The target is a eukaryotic Tubulin/FtsZ GTPase domain-containing protein.

Target sequence: MREIVHIQAGQCGNQIGAKFWEVISDEHGIDPTGSYHGDSDLQLERINVYYNEATGNKYVPRAILVDLEPGTMDSVRSGPFGQIFRPDNFVFGECLRKHPPY

Starting minibinder: SALERMAELSVRRLAGYIRTRRDLRNTIIIVRDYYAFAARVAPEYDADALHRLAERIAERLRERFRRNQ

Predicted starting complex, target first:
Amino acid sequence: MREIVHIQAGQCGNQIGAKFWEVISDEHGIDPTGSYHGDSDLQLERINVYYNEATGNKYVPRAILVDLEPGTMDSVRSGPFGQIFRPDNFVFGECLRKHPPY
Amino acid sequence: SALERMAELSVRRLAGYIRTRRDLRNTIIIVRDYYAFAARVAPEYDADALHRLAERIAERLRERFRRNQ
């Protein structure tokens, strides 16, 4: 269902979200499994802004990743930090497209 | 409108993470940072629409939190 009135949104995908969280995770010492391996109390203080702590001392992004294109979720999950996201962090929904899909 | 539908969907999913005022503040920071990042790395997207979406989500989260007090 395309709900963007102007259809000016380009390709929206969880790839931007995946890249965003790669950068944030690297900044805060979070590895692809969600484990903290940094060495700074400043990192630890800020992790609670971006992550929820889960069982096993794992950090799960406070993320909503909208799957706006079929197949981008598989690409994100296969990527470097794909396993850090839980399945319920993904939302299948509308794309902010600049053009109609062809 | 599609912008309001996207905001409402995002608010429903994000609301599960918001139990305290600190949660609200942190979630709004993330939403704003994410859409600013998207606008920066994906110039094919309408940056003003992305910023308006982030602010609409923030507004809706604040409203929902106030109602639940």
């Amino acid at each position: 269902m395309r709900e963007i009135v102007h259809i000016q949104a380009g390709q929206c995908g969880n790839q931007i979200g995946a890249k965003f969280w790669e950068v944030i995770s690297d900044e805060h010492g979070i590895d692809p499994t969600g484990s903290y391996h940094g060495d700074s109390d400043l990192q630890l203080e800020r992790i609670n802004v971006y992550y929820n702590e889960a069982t096993g001392n794992k950090y799960v992004p406070r993320a909503i990743l909208v799957d706006l294109e079929p197949g981008t979720m598989d690409s994100v999950r296969s990527g470097p930090f794909g396993q850090i996201f839980r399945p319920d962090n993904f939302v299948f929904g509308e794309c902010l497209r600049k053009h109609p899909p062809y | 409108s599609a912008l309001e539908r996207m905001a409402e969907l995002s608010v429903r999913r994000l609301a599960g993470y918001i139990r305290t005022r600190r949660d609200l503040r942190n979630t709004i920071i993330i939403v704003r940072d994410y859409y600013a990042f998207a606008a920066r790395v994906a110039p094919e997207y309408d940056a003003d629409a992305l910023h308006r979406l982030a602010e609409r989500i923030a507004e809706r989260l604040r409203e929902r939190f106030r109602r639940n007090q």

All structures and changes in binding described here are computed predictions, not confirmed by measurement.

The first candidate, N26→I/V41→Y, is predicted to be deleterious. In helix 2 of the starting binder, N26 hydrogen-bonds to the backbone of target N48 and rests against target V49, while V41 touches target I16. Isoleucine cannot make that hydrogen bond, and tyrosine needs much more room than valine. The candidate cannot be placed reliably on the target, so the starting sequence remains the working design.

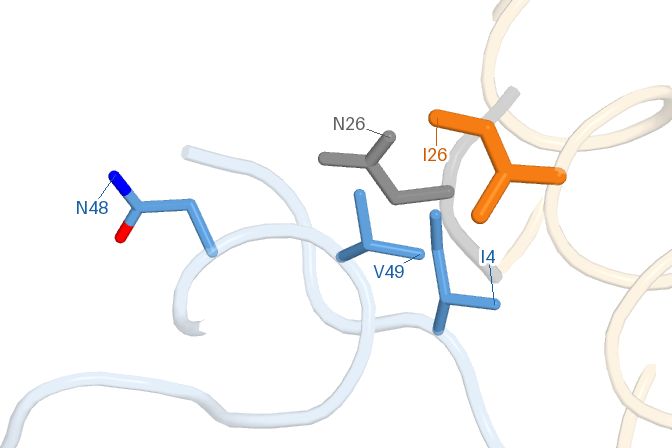
N26→I near target I4, N48 and V49, with the old side chain in gray, the new one in orange and the target's residues in blue. In every panel, a dashed line is a polar contact in that particular model; the description keeps to bonds found in a majority of the models.

F37→M/E44→D also comes out behind in the prediction, with no dependable binding mode. Binder F37, in helix 2, lies against target I16, K19 and F20, whereas E44 sits in a loop without a lasting contact. Suspicion falls on position 37, where a flexible methionine may fill the space less well than a rigid ring.

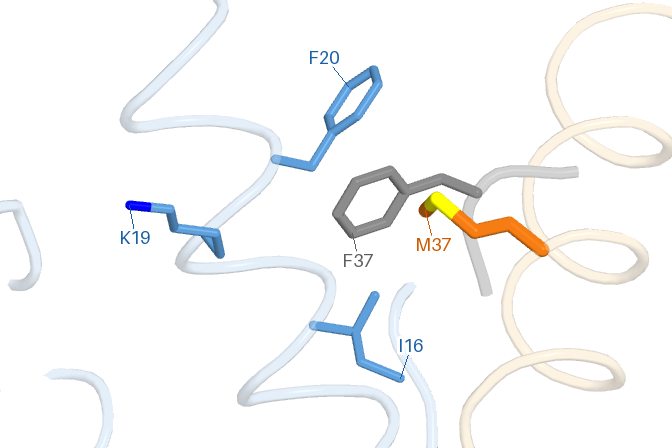
F37→M beside target I16, K19 and F20.

R13→Q/F37→L is expected to hurt, and its placement is uncertain. From binder helix 1, R13 lies along target I64 and hydrogen-bonds to the backbone of target D88. Glutamine is shorter and uncharged, and leucine lacks the flat face of F37. Either helix could be losing its hold.

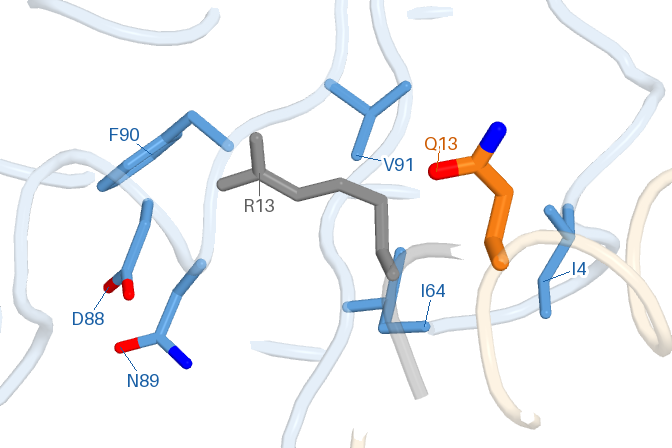
R13→Q with target I64, D88, N89, F90 and V91.

The prediction puts Y34→I/F37→W behind the working design. Binder Y34 and F37, one helical turn apart, share target I16 and F20. Shrinking one while enlarging the other keeps the pair hydrophobic but yields no convincing complex, which suggests that shape matters as well as total bulk.

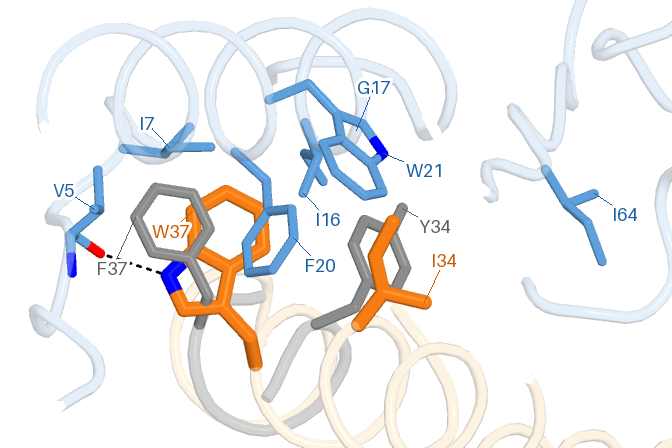
Y34→I and F37→W near target I16, G17, F20 and W21.

S1→P/E44→I is predicted to be neutral. Both binder positions are in loops, and neither engages the target steadily before or after mutation. A more hydrophobic side chain has little to offer without a surface to bury against. The working design is unchanged.

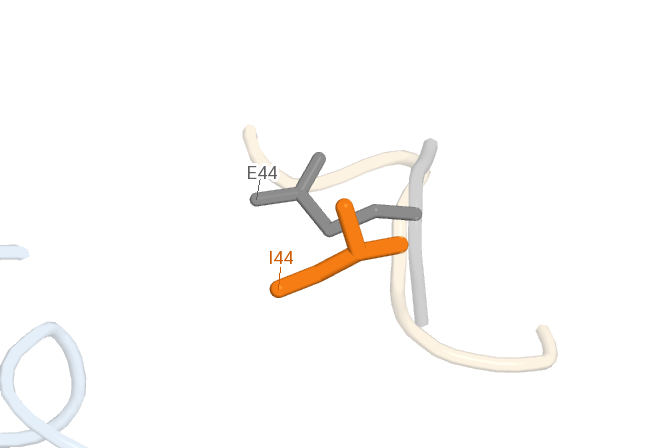
E44→I, with the old binder laid onto the new pose and no target residue close enough to draw.

Y34→V/F37→I is expected to weaken binding, and no reliable pose emerges. Both binder rings over target I16 and F20 give way to smaller, β-branched side chains. These probably cover less of the patch, and such branching is also somewhat unfavorable within a helix.

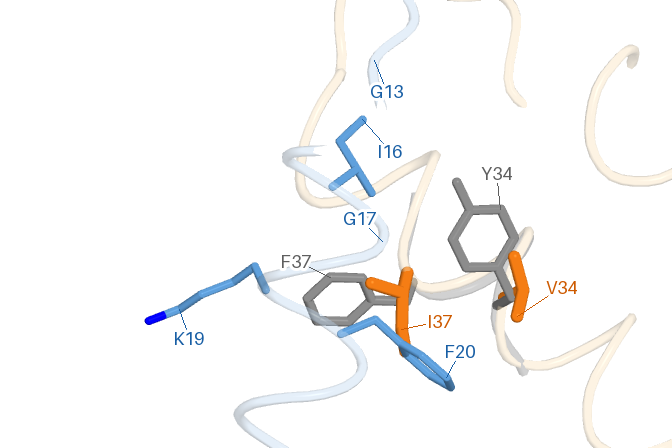
Y34→V and F37→I, laid onto the earlier design's pose, near target I16, K19 and F20.

For Y34→T/Y45→F, the predicted effect is deleterious. Binder Y45 reaches target I16 from the loop after helix 2, and phenylalanine keeps its ring while dropping the hydroxyl. Threonine removes the ring at position 34 altogether. That larger change is the likelier culprit, though the complex is too uncertain to confirm it.

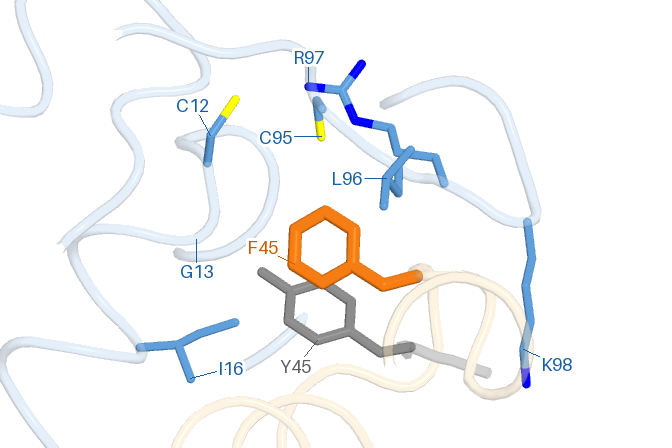
Y45→F near target C12, I16, L96 and R97.

R5→H/I29→S comes out behind in the prediction, again without a trustworthy pose. Binder R5, in helix 1, has no steady partner on the target, and I29, in helix 2, only brushes target V49. These contacts explain little, although a small polar serine might weaken the edge of the interface or the helix itself.

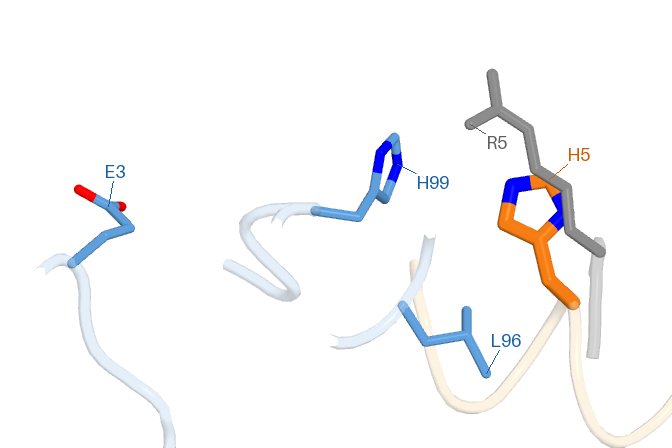
R5→H with target E3, L96 and H99.

Y17→W/F37→L is predicted to be deleterious. Binder Y17, in helix 1, grazes target R62 and I64, but the larger tryptophan gives no credible complex when paired with L37. Like the earlier candidates that replace F37, this one fares poorly, pointing to that ring's importance without isolating it.

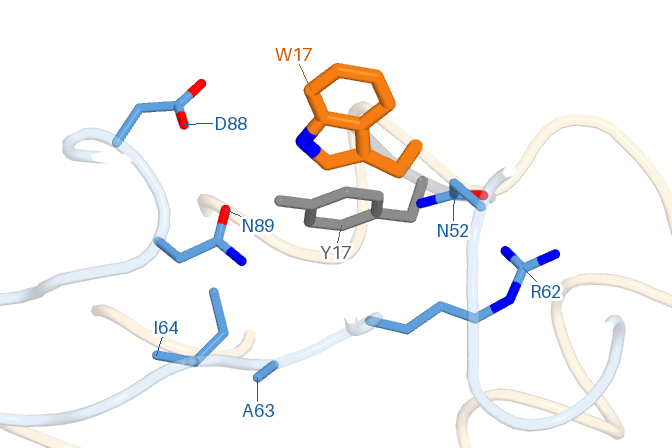
Y17→W, laid onto the earlier design's pose, near target R62, I64, D88 and N89.

Y34→G/Y45→N is expected to hurt, and leaves the binder without a well-defined position. It removes two binder rings that touch target I16. Glycine offers no side chain for packing and tends to destabilize helices, while asparagine is a poor partner for a hydrophobic surface.

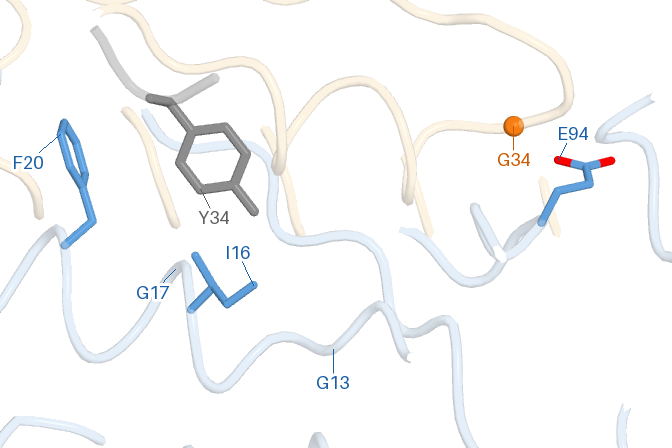
Y34→G, laid onto the earlier design's pose, near target I16, G17 and F20.

R5→N/E44→W comes out level in the prediction. Binder position 5 still has no steady contact, but W44 now reaches target C12. The binder also shifts, and its L14 leaves target I64, so the gain may be offset by the loss. Neither mutation is kept.

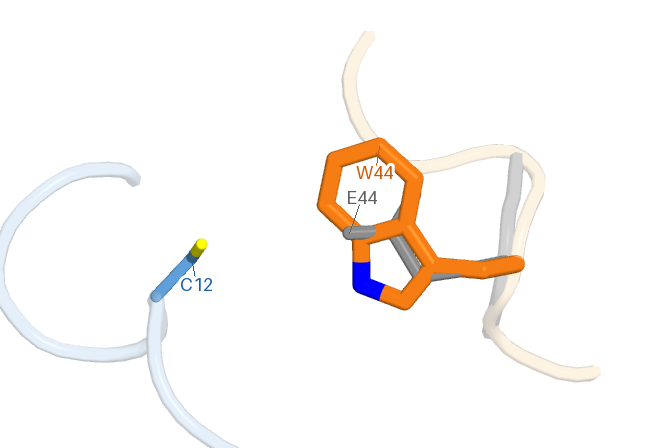
E44→W beside target C12, with the old binder laid onto the new pose.

G16→I/T27→M is predicted to be strongly beneficial. In binder helix 2, T27 makes no steady contact, whereas the longer, nonpolar M27 reaches target A63. Binder position 16 stays clear of the target, so any contribution from it is probably indirect, perhaps a firmer helix 1 once the glycine is gone.

The binder settles into a new position. Its Y34 gains contact with target L65, its L14 moves from target I64 to V91, and its R13 now lies on V91 and hydrogen-bonds to the backbone of target F90. The two mutations cannot be credited separately, and both enter the working design.

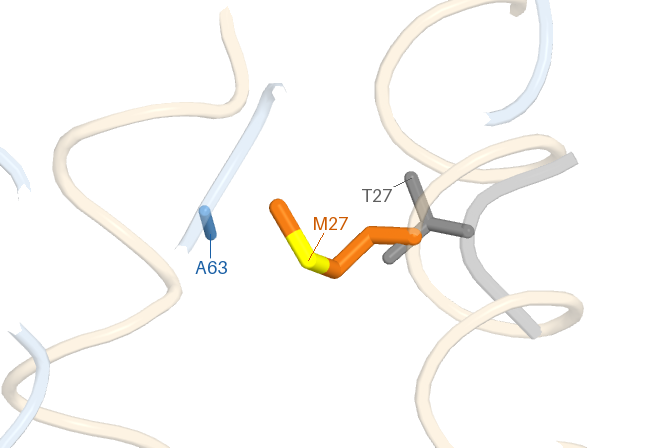
T27→M beside target A63.

I30→L/V31→I falls far behind this new working design in the prediction, with no reliable pose. Binder I30, in helix 2, nestles among target W21, Y50 and R62, and its neighbor V31 lightly touches target L65. The mutations look conservative, but moving a branch point or adding one carbon may be enough to spoil a close fit.

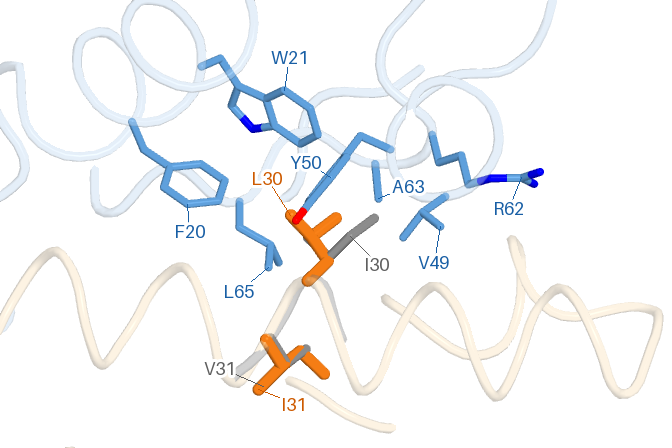
I30→L and V31→I, laid onto the earlier design's pose, near target W21, Y50, R62 and L65.

R13→H/L14→I is expected to hurt badly. Both binder residues lose target V91, and the hydrogen bond to the backbone of target F90 disappears. In the shifted complex, H13 rests on target I64, I14 only skims target V5 and H6, and binder Y34 loses target L65. This part of helix 1 appears to help position helix 2 as well.

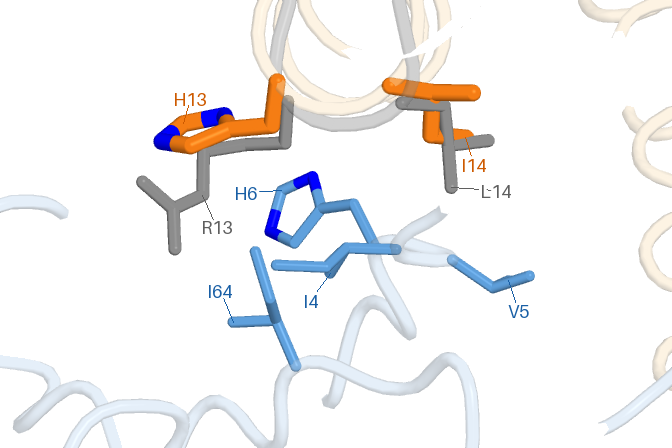
R13→H and L14→I near target I4, V5, H6 and I64, with the old binder laid onto the new pose.

L3→K/R13→H is predicted to be deleterious, though less severely. Binder position 3, previously clear of the target, now grazes target I4 and V5. H13 touches target I64 and V91 but again lacks the hydrogen bond to F90, perhaps because histidine has less reach than arginine. As the binder moves, its M27 picks up target R62 and its Y34 loses target L65.

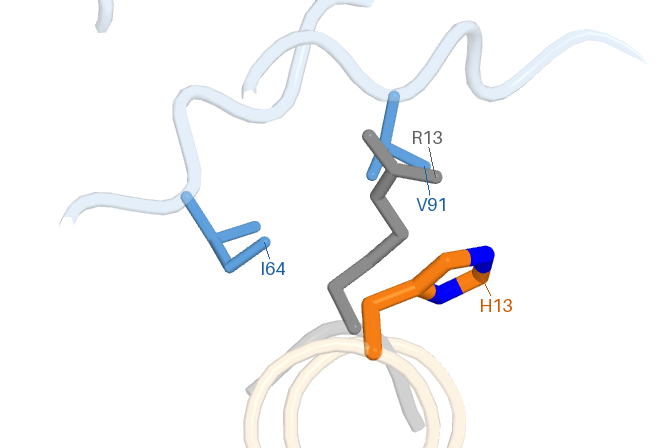
R13→H beside target I64 and V91, with the old binder laid onto the new pose.

With L14→F/L53→F, the predicted loss is large. Binder F14 sits on target I64 instead of V91, and F53, in helix 3, meets target I4 where leucine had no steady contact. Binder R13 returns to the backbone of target D88 and binder V41 regains target I16, but Y34 again loses target L65. The bulkier rings seem to push the binder back toward its starting arrangement, so new contacts need not mean a better design.

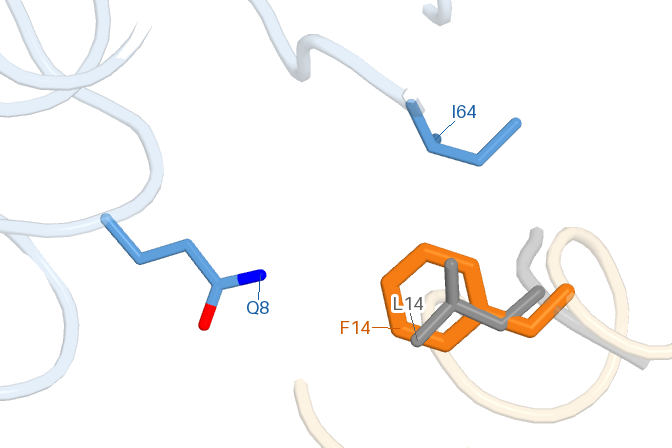
L14→F near target Q8 and I64, with the old binder laid onto the new pose.

S10→R/Y17→R comes out far ahead in the prediction. Binder S10 has no steady contact, but R10 forms a salt bridge with target D67, lies against D67 and V91, and hydrogen-bonds to the backbone of target E94. Binder Y17 hydrogen-bonds to the backbone of target D88 and rests on N89. Its replacement, R17, packs against D88, forms a salt bridge with it and hydrogen-bonds to N89.

Long, positively charged side chains on helix 1 plausibly suit these two target aspartates, though the share of each is unknown. Both mutations join the working design.

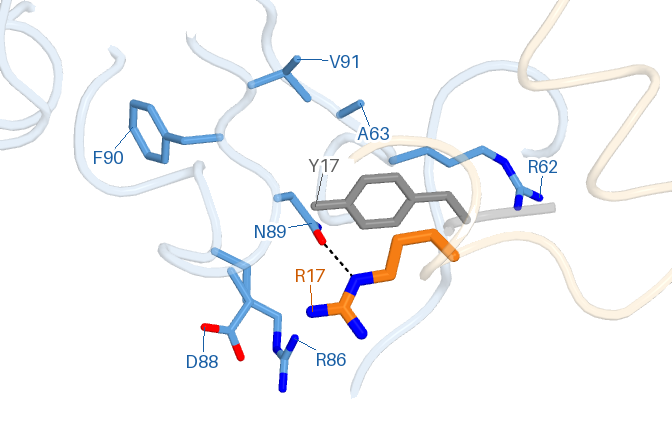
Y17→R near target R62, D88, N89 and V91.

V11→A/N26→A is expected to help. Binder A26 gives up the hydrogen bond to the backbone of target N48 but stays against target V49 and R62, while position 11 has no steady contact in either form. Elsewhere, binder Y45 gains a hydrogen bond to the backbone of target R97, R10 loses its packing against target V91, and Y35 loses its packing against target D67.

These contacts do not clearly explain the gain. Alanine favors helices more than valine or asparagine does, which may contribute, and the N48 hydrogen bond appears dispensable here. Both mutations are carried forward.

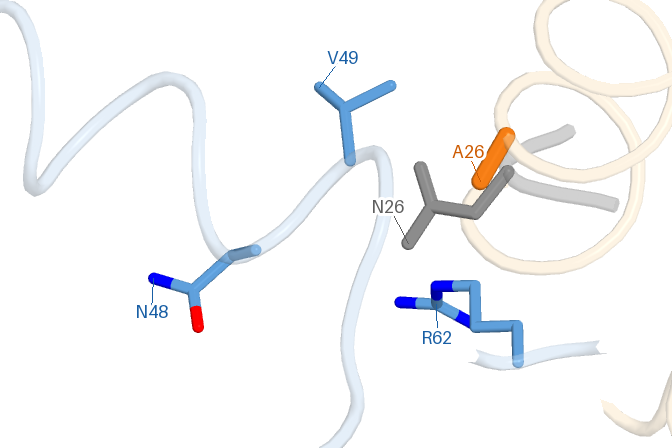
N26→A beside target N48, V49 and R62.

R13→G/I30→L is predicted to be strongly deleterious, and no dependable complex forms. Glycine removes the binder side chain lying on target V91 and may loosen helix 1. Leucine again alters the shape presented to target W21, Y50 and R62. Either could account for the loss, and neither is kept.

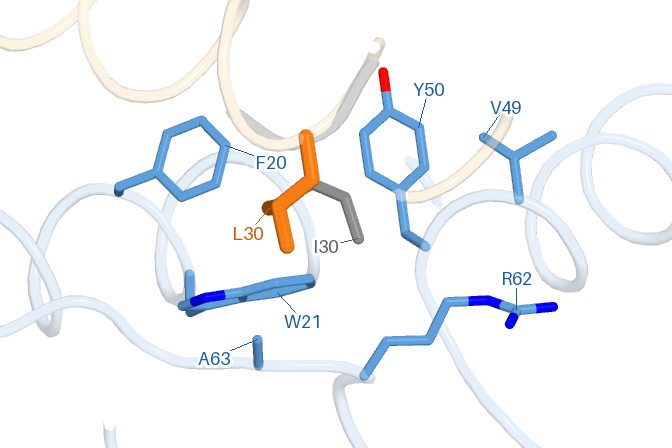
R13→G is paired with the mutation shown, I30→L, laid onto the earlier design's pose near target W21, Y50 and R62.

The best design overall carries S10→R/V11→A/G16→I/Y17→R/N26→A/T27→M. It is predicted to bind far better than the starting minibinder, and its interface is modelled with confidence.

Final sequence: SALERMAELRARRLAIRIRTRRDLRAMIIIVRDYYAFAARVAPEYDADALHRLAERIAERLRERFRRNQ

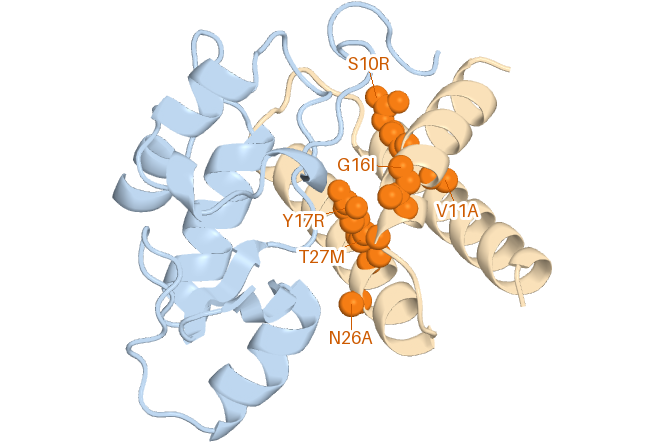
The whole final complex, with the target in pale blue, the binder in pale orange and the side chains that differ from the start as orange spheres.

The predictions favor a binder whose helix 2 presents closely fitting, mostly hydrophobic side chains. Aromatic Y34 and F37 cover target I16 and F20, with Y34 also hydrogen-bonding to target D67 and the backbone of L65. Binder I30 fits among target W21, Y50 and R62, supported by a small A26 at target V49 and a long, nonpolar M27 at target A63. Around this core, binder D33 hydrogen-bonds to target Y50, D23 forms a salt bridge with target R62, and the Y45 ring lies against target L68, L96 and R97.

On helix 1, the predictions favor arginines at positions 10 and 17, facing target D67 and D88, with R13 and L14 between them against target V91. Alanine at 11 and isoleucine at 16 accompany the gains without steadily touching the target.

The predictions disfavor replacing the rings at binder positions 34 and 37, shortening R13, or reshaping L14 and I30, even with similar residues. They also give no reward for added hydrophobic bulk at position 44. Because every candidate carries two mutations, these preferences are inferred from recurring patterns rather than established one residue at a time.